Fitting a helical minibinder to Pseudomonas chorismate mutase

This site on Pseudomonas chorismate mutase poses a problem of mixed chemistry. Small nonpolar patches lie among glutamines and charged side chains, on helices and neighboring loops. A binder has to cover the greasy parts while leaving the polar groups with partners or access to water. Ours is a 64-residue minibinder that faces the site with two helices.

The target sequence is: MLSSCLPRPSRLGFAALALLSLLTACTSTRHPPEALAPLLGDIEQRLALATPVALSKWDSGQPVEDRPRERQVIDRAAERAREWQVDPAWARQLFADQIEASKISQHASLDAWKRQGQAPQTPRLNLATQIRPALDDLQERMLQDMAHFAPYRADGACRQWLADRQRQVQGDASYLQAWHQATASLCAR

The starting binder is: MPTKKEKKKRAFIIFQIIMMQFIEQFASLMNNSSNDEEKEEALKLFKERFERFLKQFLEYYKKQ

This is the structural model for those sequences.
Amino acid sequence: MLSSCLPRPSRLGFAALALLSLLTACTSTRHPPEALAPLLGDIEQRLALATPVALSKWDSGQPVEDRPRERQVIDRAAERAREWQVDPAWARQLFADQIEASKISQHASLDAWKRQGQAPQTPRLNLATQIRPALDDLQERMLQDMAHFAPYRADGACRQWLADRQRQVQGDASYLQAWHQATASLCAR
Amino acid sequence: MPTKKEKKKRAFIIFQIIMMQFIEQFASLMNNSSNDEEKEEALKLFKERFERFLKQFLEYYKKQ
Repeated sequence: MLSSCLPRPSRLGFAALALLSLLTACTSTRHPPEALAPLLGDIEQRLALATPVALSKWDSGQPVEDRPRERQVIDRAAERAREWQVDPAWARQLFADQIEASKISQHASLDAWKRQGQAPQTPRLNLATQIRPALDDLQERMLQDMAHFAPYRADGACRQWLADRQRQVQGDASYLQAWHQATASLCAR
Repeated sequence: MPTKKEKKKRAFIIFQIIMMQFIEQFASLMNNSSNDEEKEEALKLFKERFERFLKQFLEYYKKQ
């Protein structure tokens, strides 16, 4: 990385190239840790599961909100966090954010399908036997990746790393809102 | 406690869901981009996101 900041000097351009090299070196010291991308990937995958959950609820008529289930998910995340040496308070915050993000996406999908008069005619997954077990496995993967990212949460660049990734997010307004909600507790400051 | 085979099956369920999302996002990008420069940037970012997802998924799947 930094080796490209000091190109071979020439008699006429050395001072200008050295100044440009210093500027690029300063910006390149802001690289995110390798632990960020796996955790963001887990969050995005969990958020994508909001669609098959919403399809199940479209079919069944069940409400998006299920406070007893939401509490169980958050409590289990905090319980499991100890086994991965993750702060249980952070796990509670992050998984509460996942649930709120999922509800944003579920409502957006259900509202759009209502306006269209139909949901997508795609094969359904069973909520209890297929979707929720996959979410449970993803939750364990997320806790492991949280452990890897935890040392970087308080870094002064953490908000900038996240903002840079947010600019790369592709989706409609509701997805961007959900993504922002889902990532709200990644940085400690 | 799920077996390794069950974990792989559940991981594949996640994979199928994400692939459907990428298909829908690609279709949206092709239909909704307002100019060629915007479309080109959107496709570049889409490719980067898709490759990042695939790398992460394959690493996870192999470990099961």

Every structure and effect here is computed, by comparing predicted interfaces, and none is measured. Each variant is made from the running best and judged against it. Substitutions always refer to the binder.

With L45E+R52Y, predicted binding is greatly reduced. Both positions are on the second helix. Leucine lies against target Q168 and Q170, whereas glutamate only grazes Q170. Tyrosine leaves target R165 for A37. Removing an arginine from beside another arginine might seem helpful, but any relief appears to be outweighed, and the substitutions cannot be judged separately.

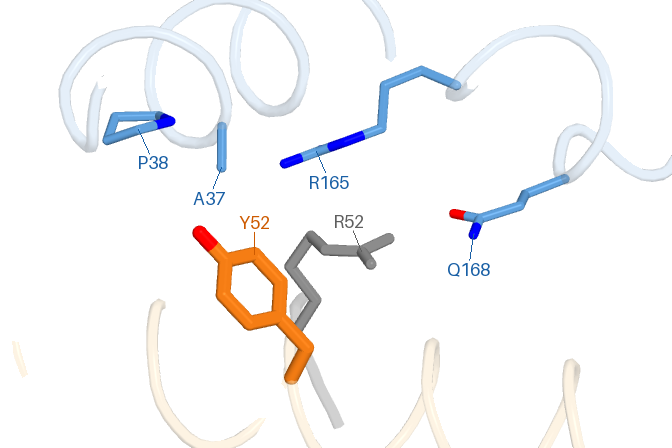
R52Y near target A37, P38, R165 and Q168, with the old side chain gray, the new one orange and target residues blue. Throughout, dashed lines are the polar contacts of just the one model drawn; some don't hold up in repeat predictions, and the text doesn't count them.

M20N+L45T is expected to be a stronger binder and becomes the running best. Position 20, on the first helix, has no consistent target contact either way. Threonine keeps leucine's contacts with target Q168 and Q170, and binder R52 gains a hydrogen bond to Q168. A smaller, polar side chain plausibly suits these glutamines, although M20N could contribute indirectly.

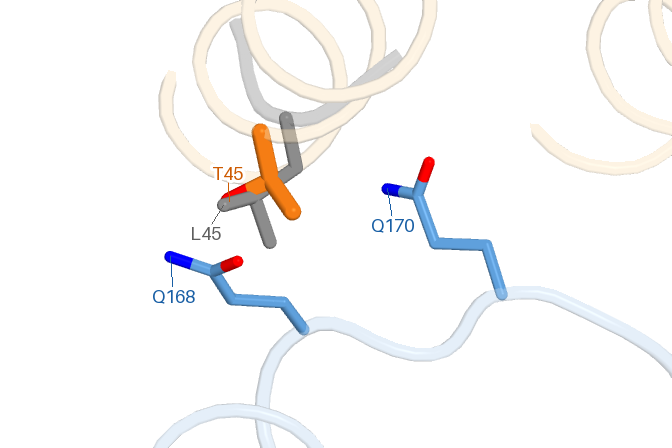
L45T beside target Q168 and Q170.

R52H on its own reduces predicted binding. Histidine rests against target A37, giving up arginine's contact with R165 and its hydrogen bond to Q168. Arginine's reach and hydrogen bonding seem to be worth the nearby positive charge.

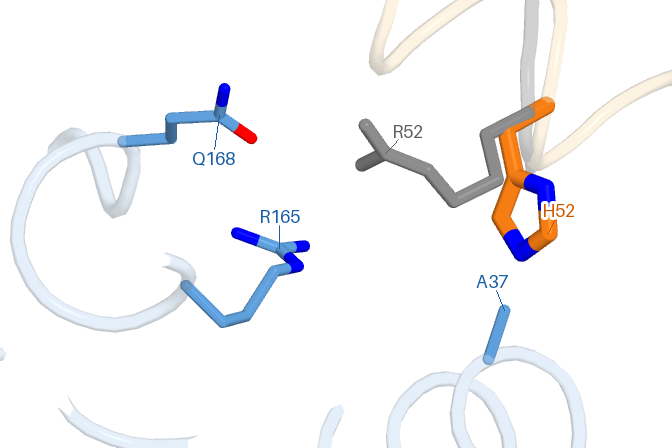
R52H with target A37, R165 and Q168.

F53L is expected to be a much weaker binder. On the second helix, phenylalanine lies against target Q45, which leucine scarcely reaches. Binder I14 also loses target L138, and binder Q25 loses its hydrogen bond to the backbone of target Q170. Since these belong to the first helix, the ring may help position both helices.

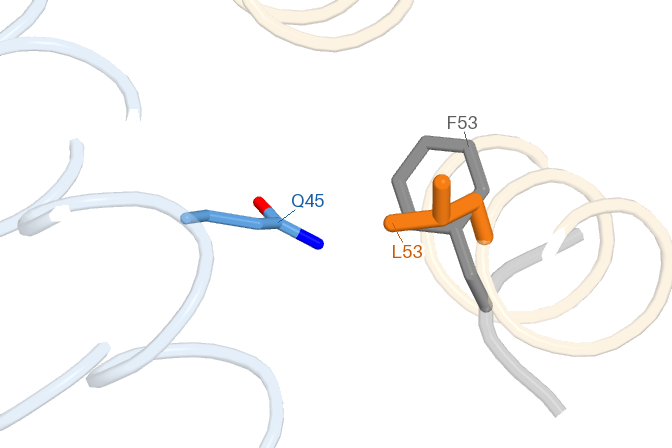
F53L next to target Q45.

For I14M+I17F+Q21S+T45V, predicted binding is sharply reduced. On the first helix, I14 touches target Q45, L49, A134 and L138, but methionine retains only A134. Phenylalanine at 17 trades target A48 and L49 for T51 and L55. Serine at 21 settles against target A48, while valine at 45 keeps only a faint touch on Q168. The binder shifts, and its R10 loses a salt bridge to target D137. Extra bulk at 17 may displace the helix, but no single cause is isolated.

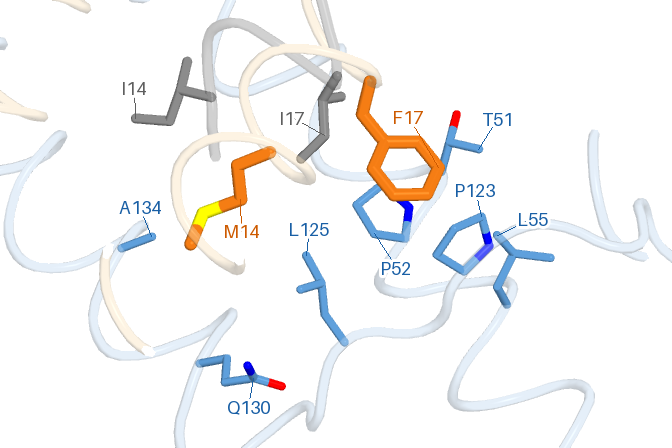
I17F and I14M among target T51, P52, L55, L125 and A134.

N35G+T45L+R52H+Y60R is expected to be a weaker binder. Loop position 35 stays clear of the target, leucine at 45 keeps the glutamine contacts, and histidine again loses the bond to target Q168. Late in the second helix, arginine at 60 forms salt bridges with target D42 and D145, while sitting near the positive R141. Those new bridges do not rescue a combination that includes R52H, already unfavorable alone.

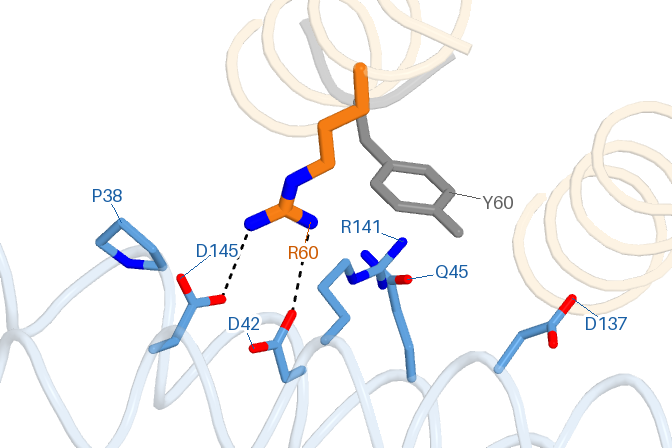
Y60R with target D42, R141 and D145.

Predicted binding is greatly reduced by I17V+A42T+F46E+Q56L. Valine at 17 no longer reaches target L125. On the second helix, threonine at 42 loses alanine's backbone hydrogen bond to target Q170, although glutamate at 46 makes closer contact there. Leucine at 56 cannot make glutamine's hydrogen bonds to target D42, Q45 and the P38 backbone. Binder Q25 and R49 also lose their bonds to Q170, so depleted hydrogen bonding is a plausible cause.

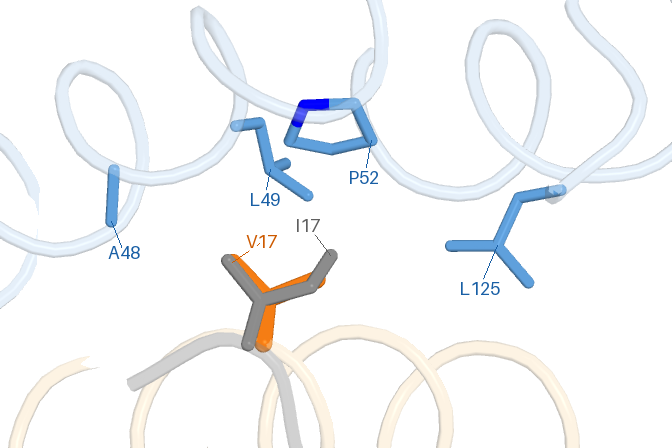
I17V facing target A48, L49, P52 and L125.

I17A improves predicted binding and is carried forward. Alanine keeps target A48 and L49 while relinquishing P52 and L125. Nearby, binder I13 gains target Q130 and A134, and binder R10 nestles against D137. A methyl group may let the first helix seat better, so a side chain that touches less can still serve the whole interface.

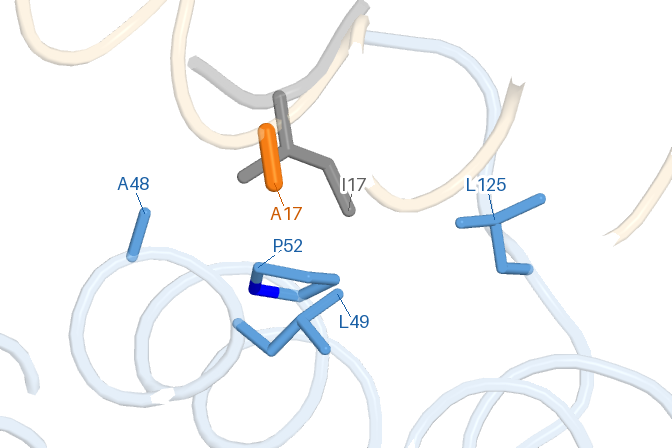
I17A with target A48, L49, P52 and L125.

Y60Q leaves predicted binding essentially unchanged, and the running best stands. Glutamine lies along target R141 as tyrosine does, suggesting that this contact needs no aromatic ring.

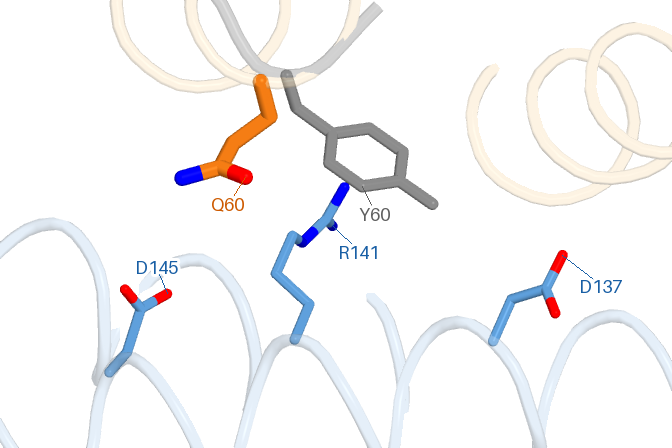
Y60Q near target D137, R141 and D145.

K7H+Q25W+R49Y+Y60F is expected to be a far weaker binder. Histidine at 7 turns a salt bridge with target D137 into a hydrogen bond. Tryptophan at 25 covers target Q170 and G171 but loses the bond to the Q170 backbone. Tyrosine at 49 loses arginine's hold on Q170 entirely, while phenylalanine at 60 keeps target R141. Binder Q21 also parts from target Y175. The loop around Q170 seems to need polar partners that these rings do not replace.

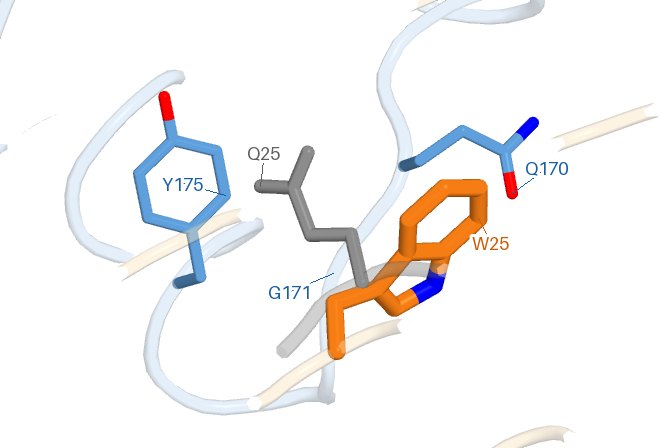
Q25W beside target Q170, G171 and Y175.

With K9E+R10N+S28W+Y60Q, predicted binding is improved, giving a new running best. Early in the first helix, glutamate at 9 adds a hydrogen bond to target Q130. Asparagine at 10 keeps target P133, A134 and D137, replacing the salt bridge with a hydrogen bond. Tryptophan at 28 spreads over target Q170, G171 and D172, where serine had no lasting contact. Glutamine at 60 still meets target R141. Because Y60Q alone made little difference, the gain probably lies among the other substitutions.

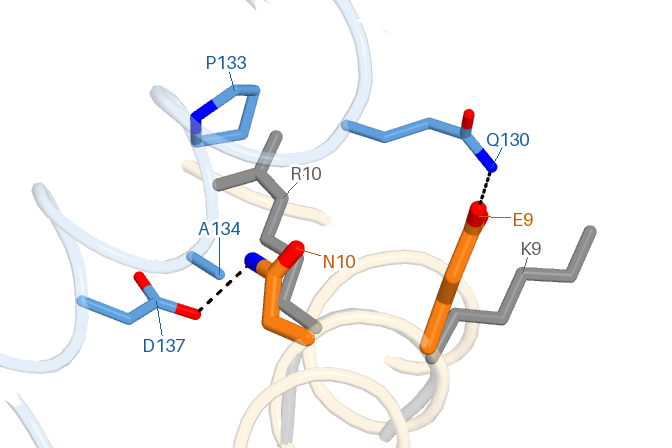
R10N and K9E with target Q130, P133, A134 and D137.

F46L+Q60L brings a large reduction in predicted binding. Position 46 loses its light touch on target Q170, and leucine at 60 only brushes target R141. Binder W28 and A42 also lose their interactions with Q170, despite new polar contacts elsewhere. F46 might support its neighbors, but the small direct changes do not readily explain so large a drop.

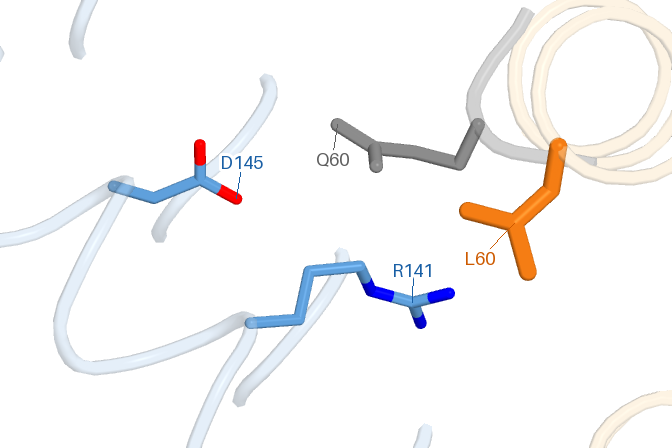
Q60L near target R141 and D145.

T45Y+R52E is expected to be a weaker binder. Tyrosine keeps target Q168 but loses Q170, as does binder W28. Glutamate at 52 might be expected to pair with target R165, yet it makes no sustained contact and forfeits the bond to Q168. As with histidine, insufficient reach may be the problem.

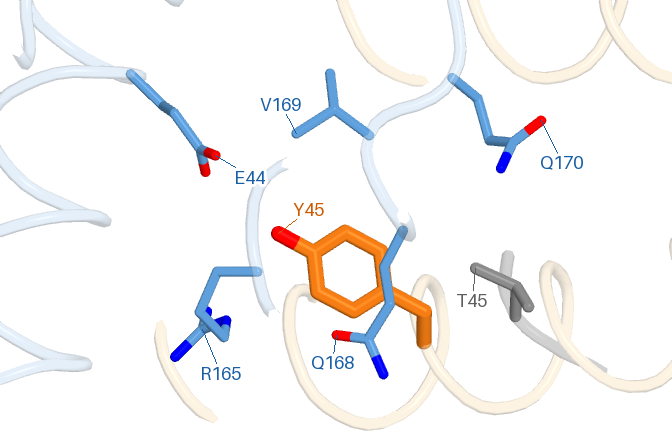
T45Y among target E44, R165, Q168, V169 and Q170.

F53Y+Q56E reduces predicted binding. Tyrosine keeps target Q45, adds G41 and hydrogen bonds to E44. Glutamate at 56 bonds to target Q45 and forms a salt bridge with R141, but approaches the negative D42. Meanwhile, binder A42 and R49 lose their hydrogen bonds to target Q170. Those losses and the charge repulsion may outweigh the additions.

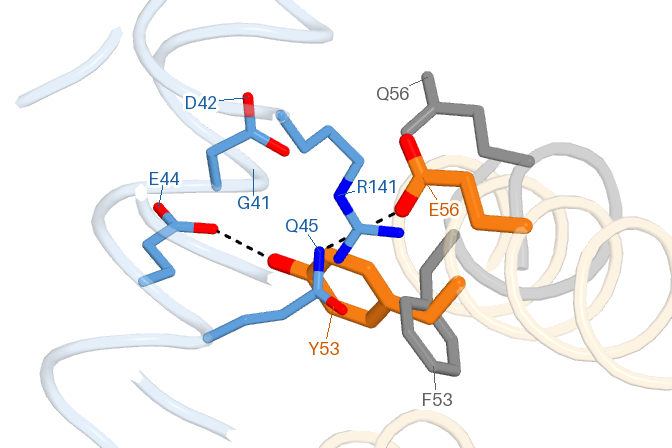
Q56E and F53Y with target G41, D42, E44, Q45 and R141, the old binder overlaid on the new pose.

For W28Y, predicted binding is about the same, so tryptophan stays. Tyrosine still covers target G171 and D172, and binder L29 takes up the contact with Q170. Either ring appears able to serve here.

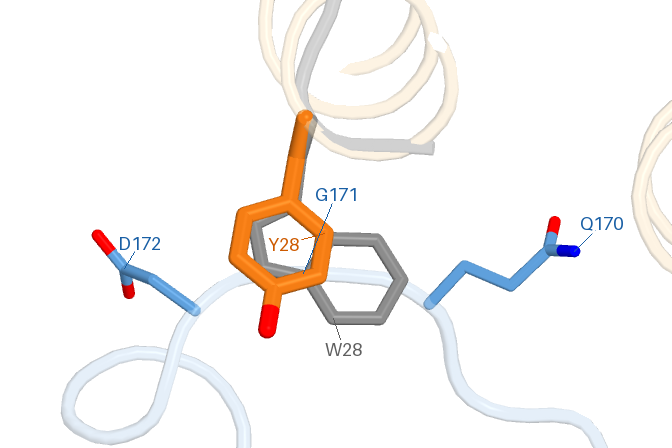
W28Y against target Q170, G171 and D172.

The best design overall carries K9E+R10N+I17A+M20N+S28W+L45T+Y60Q. It is expected to be a much stronger binder than the start, and its interface is predicted with confidence.

Its sequence is: MPTKKEKKENAFIIFQAIMNQFIEQFAWLMNNSSNDEEKEEALKTFKERFERFLKQFLEQYKKQ

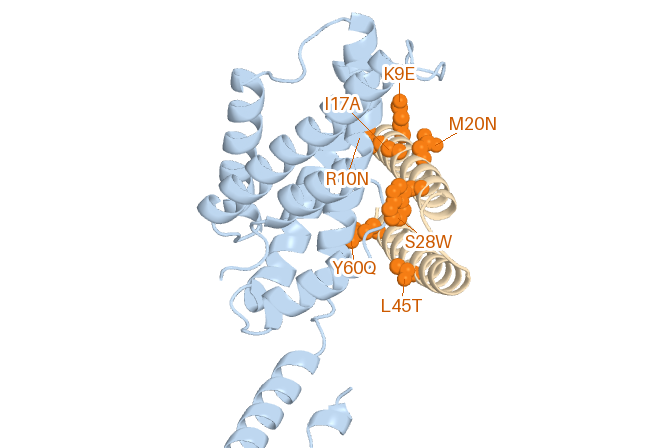
The whole final complex, with the target pale blue, the binder pale orange and side chains that differ from the start as orange spheres.

The predictions favor a compact nonpolar face on the first helix, with alanine at 17 against target A48 and L49, flanked by binder I13, I14 and I18. On the second helix, they favor phenylalanine at 53 against target Q45 and arginine at 52 reaching Q168. These choices at 17, 52 and 53 have the clearest support, from single substitutions.

Around target Q170, the favored arrangement combines hydrogen bonds from binder Q25, R49 and the A42 backbone with a small polar residue at 45 and an aromatic ring at 28. Binder E9, N10 and Q21 supply polar partners for target Q130, D137 and Y175, though their separate contributions are untested. Position 60 accepts tyrosine or glutamine beside target R141. The models argue against bulk at 17, shortening the side chains at 52 or 53, and giving up the hydrogen bonds to target Q170 in exchange for rings or salt bridges.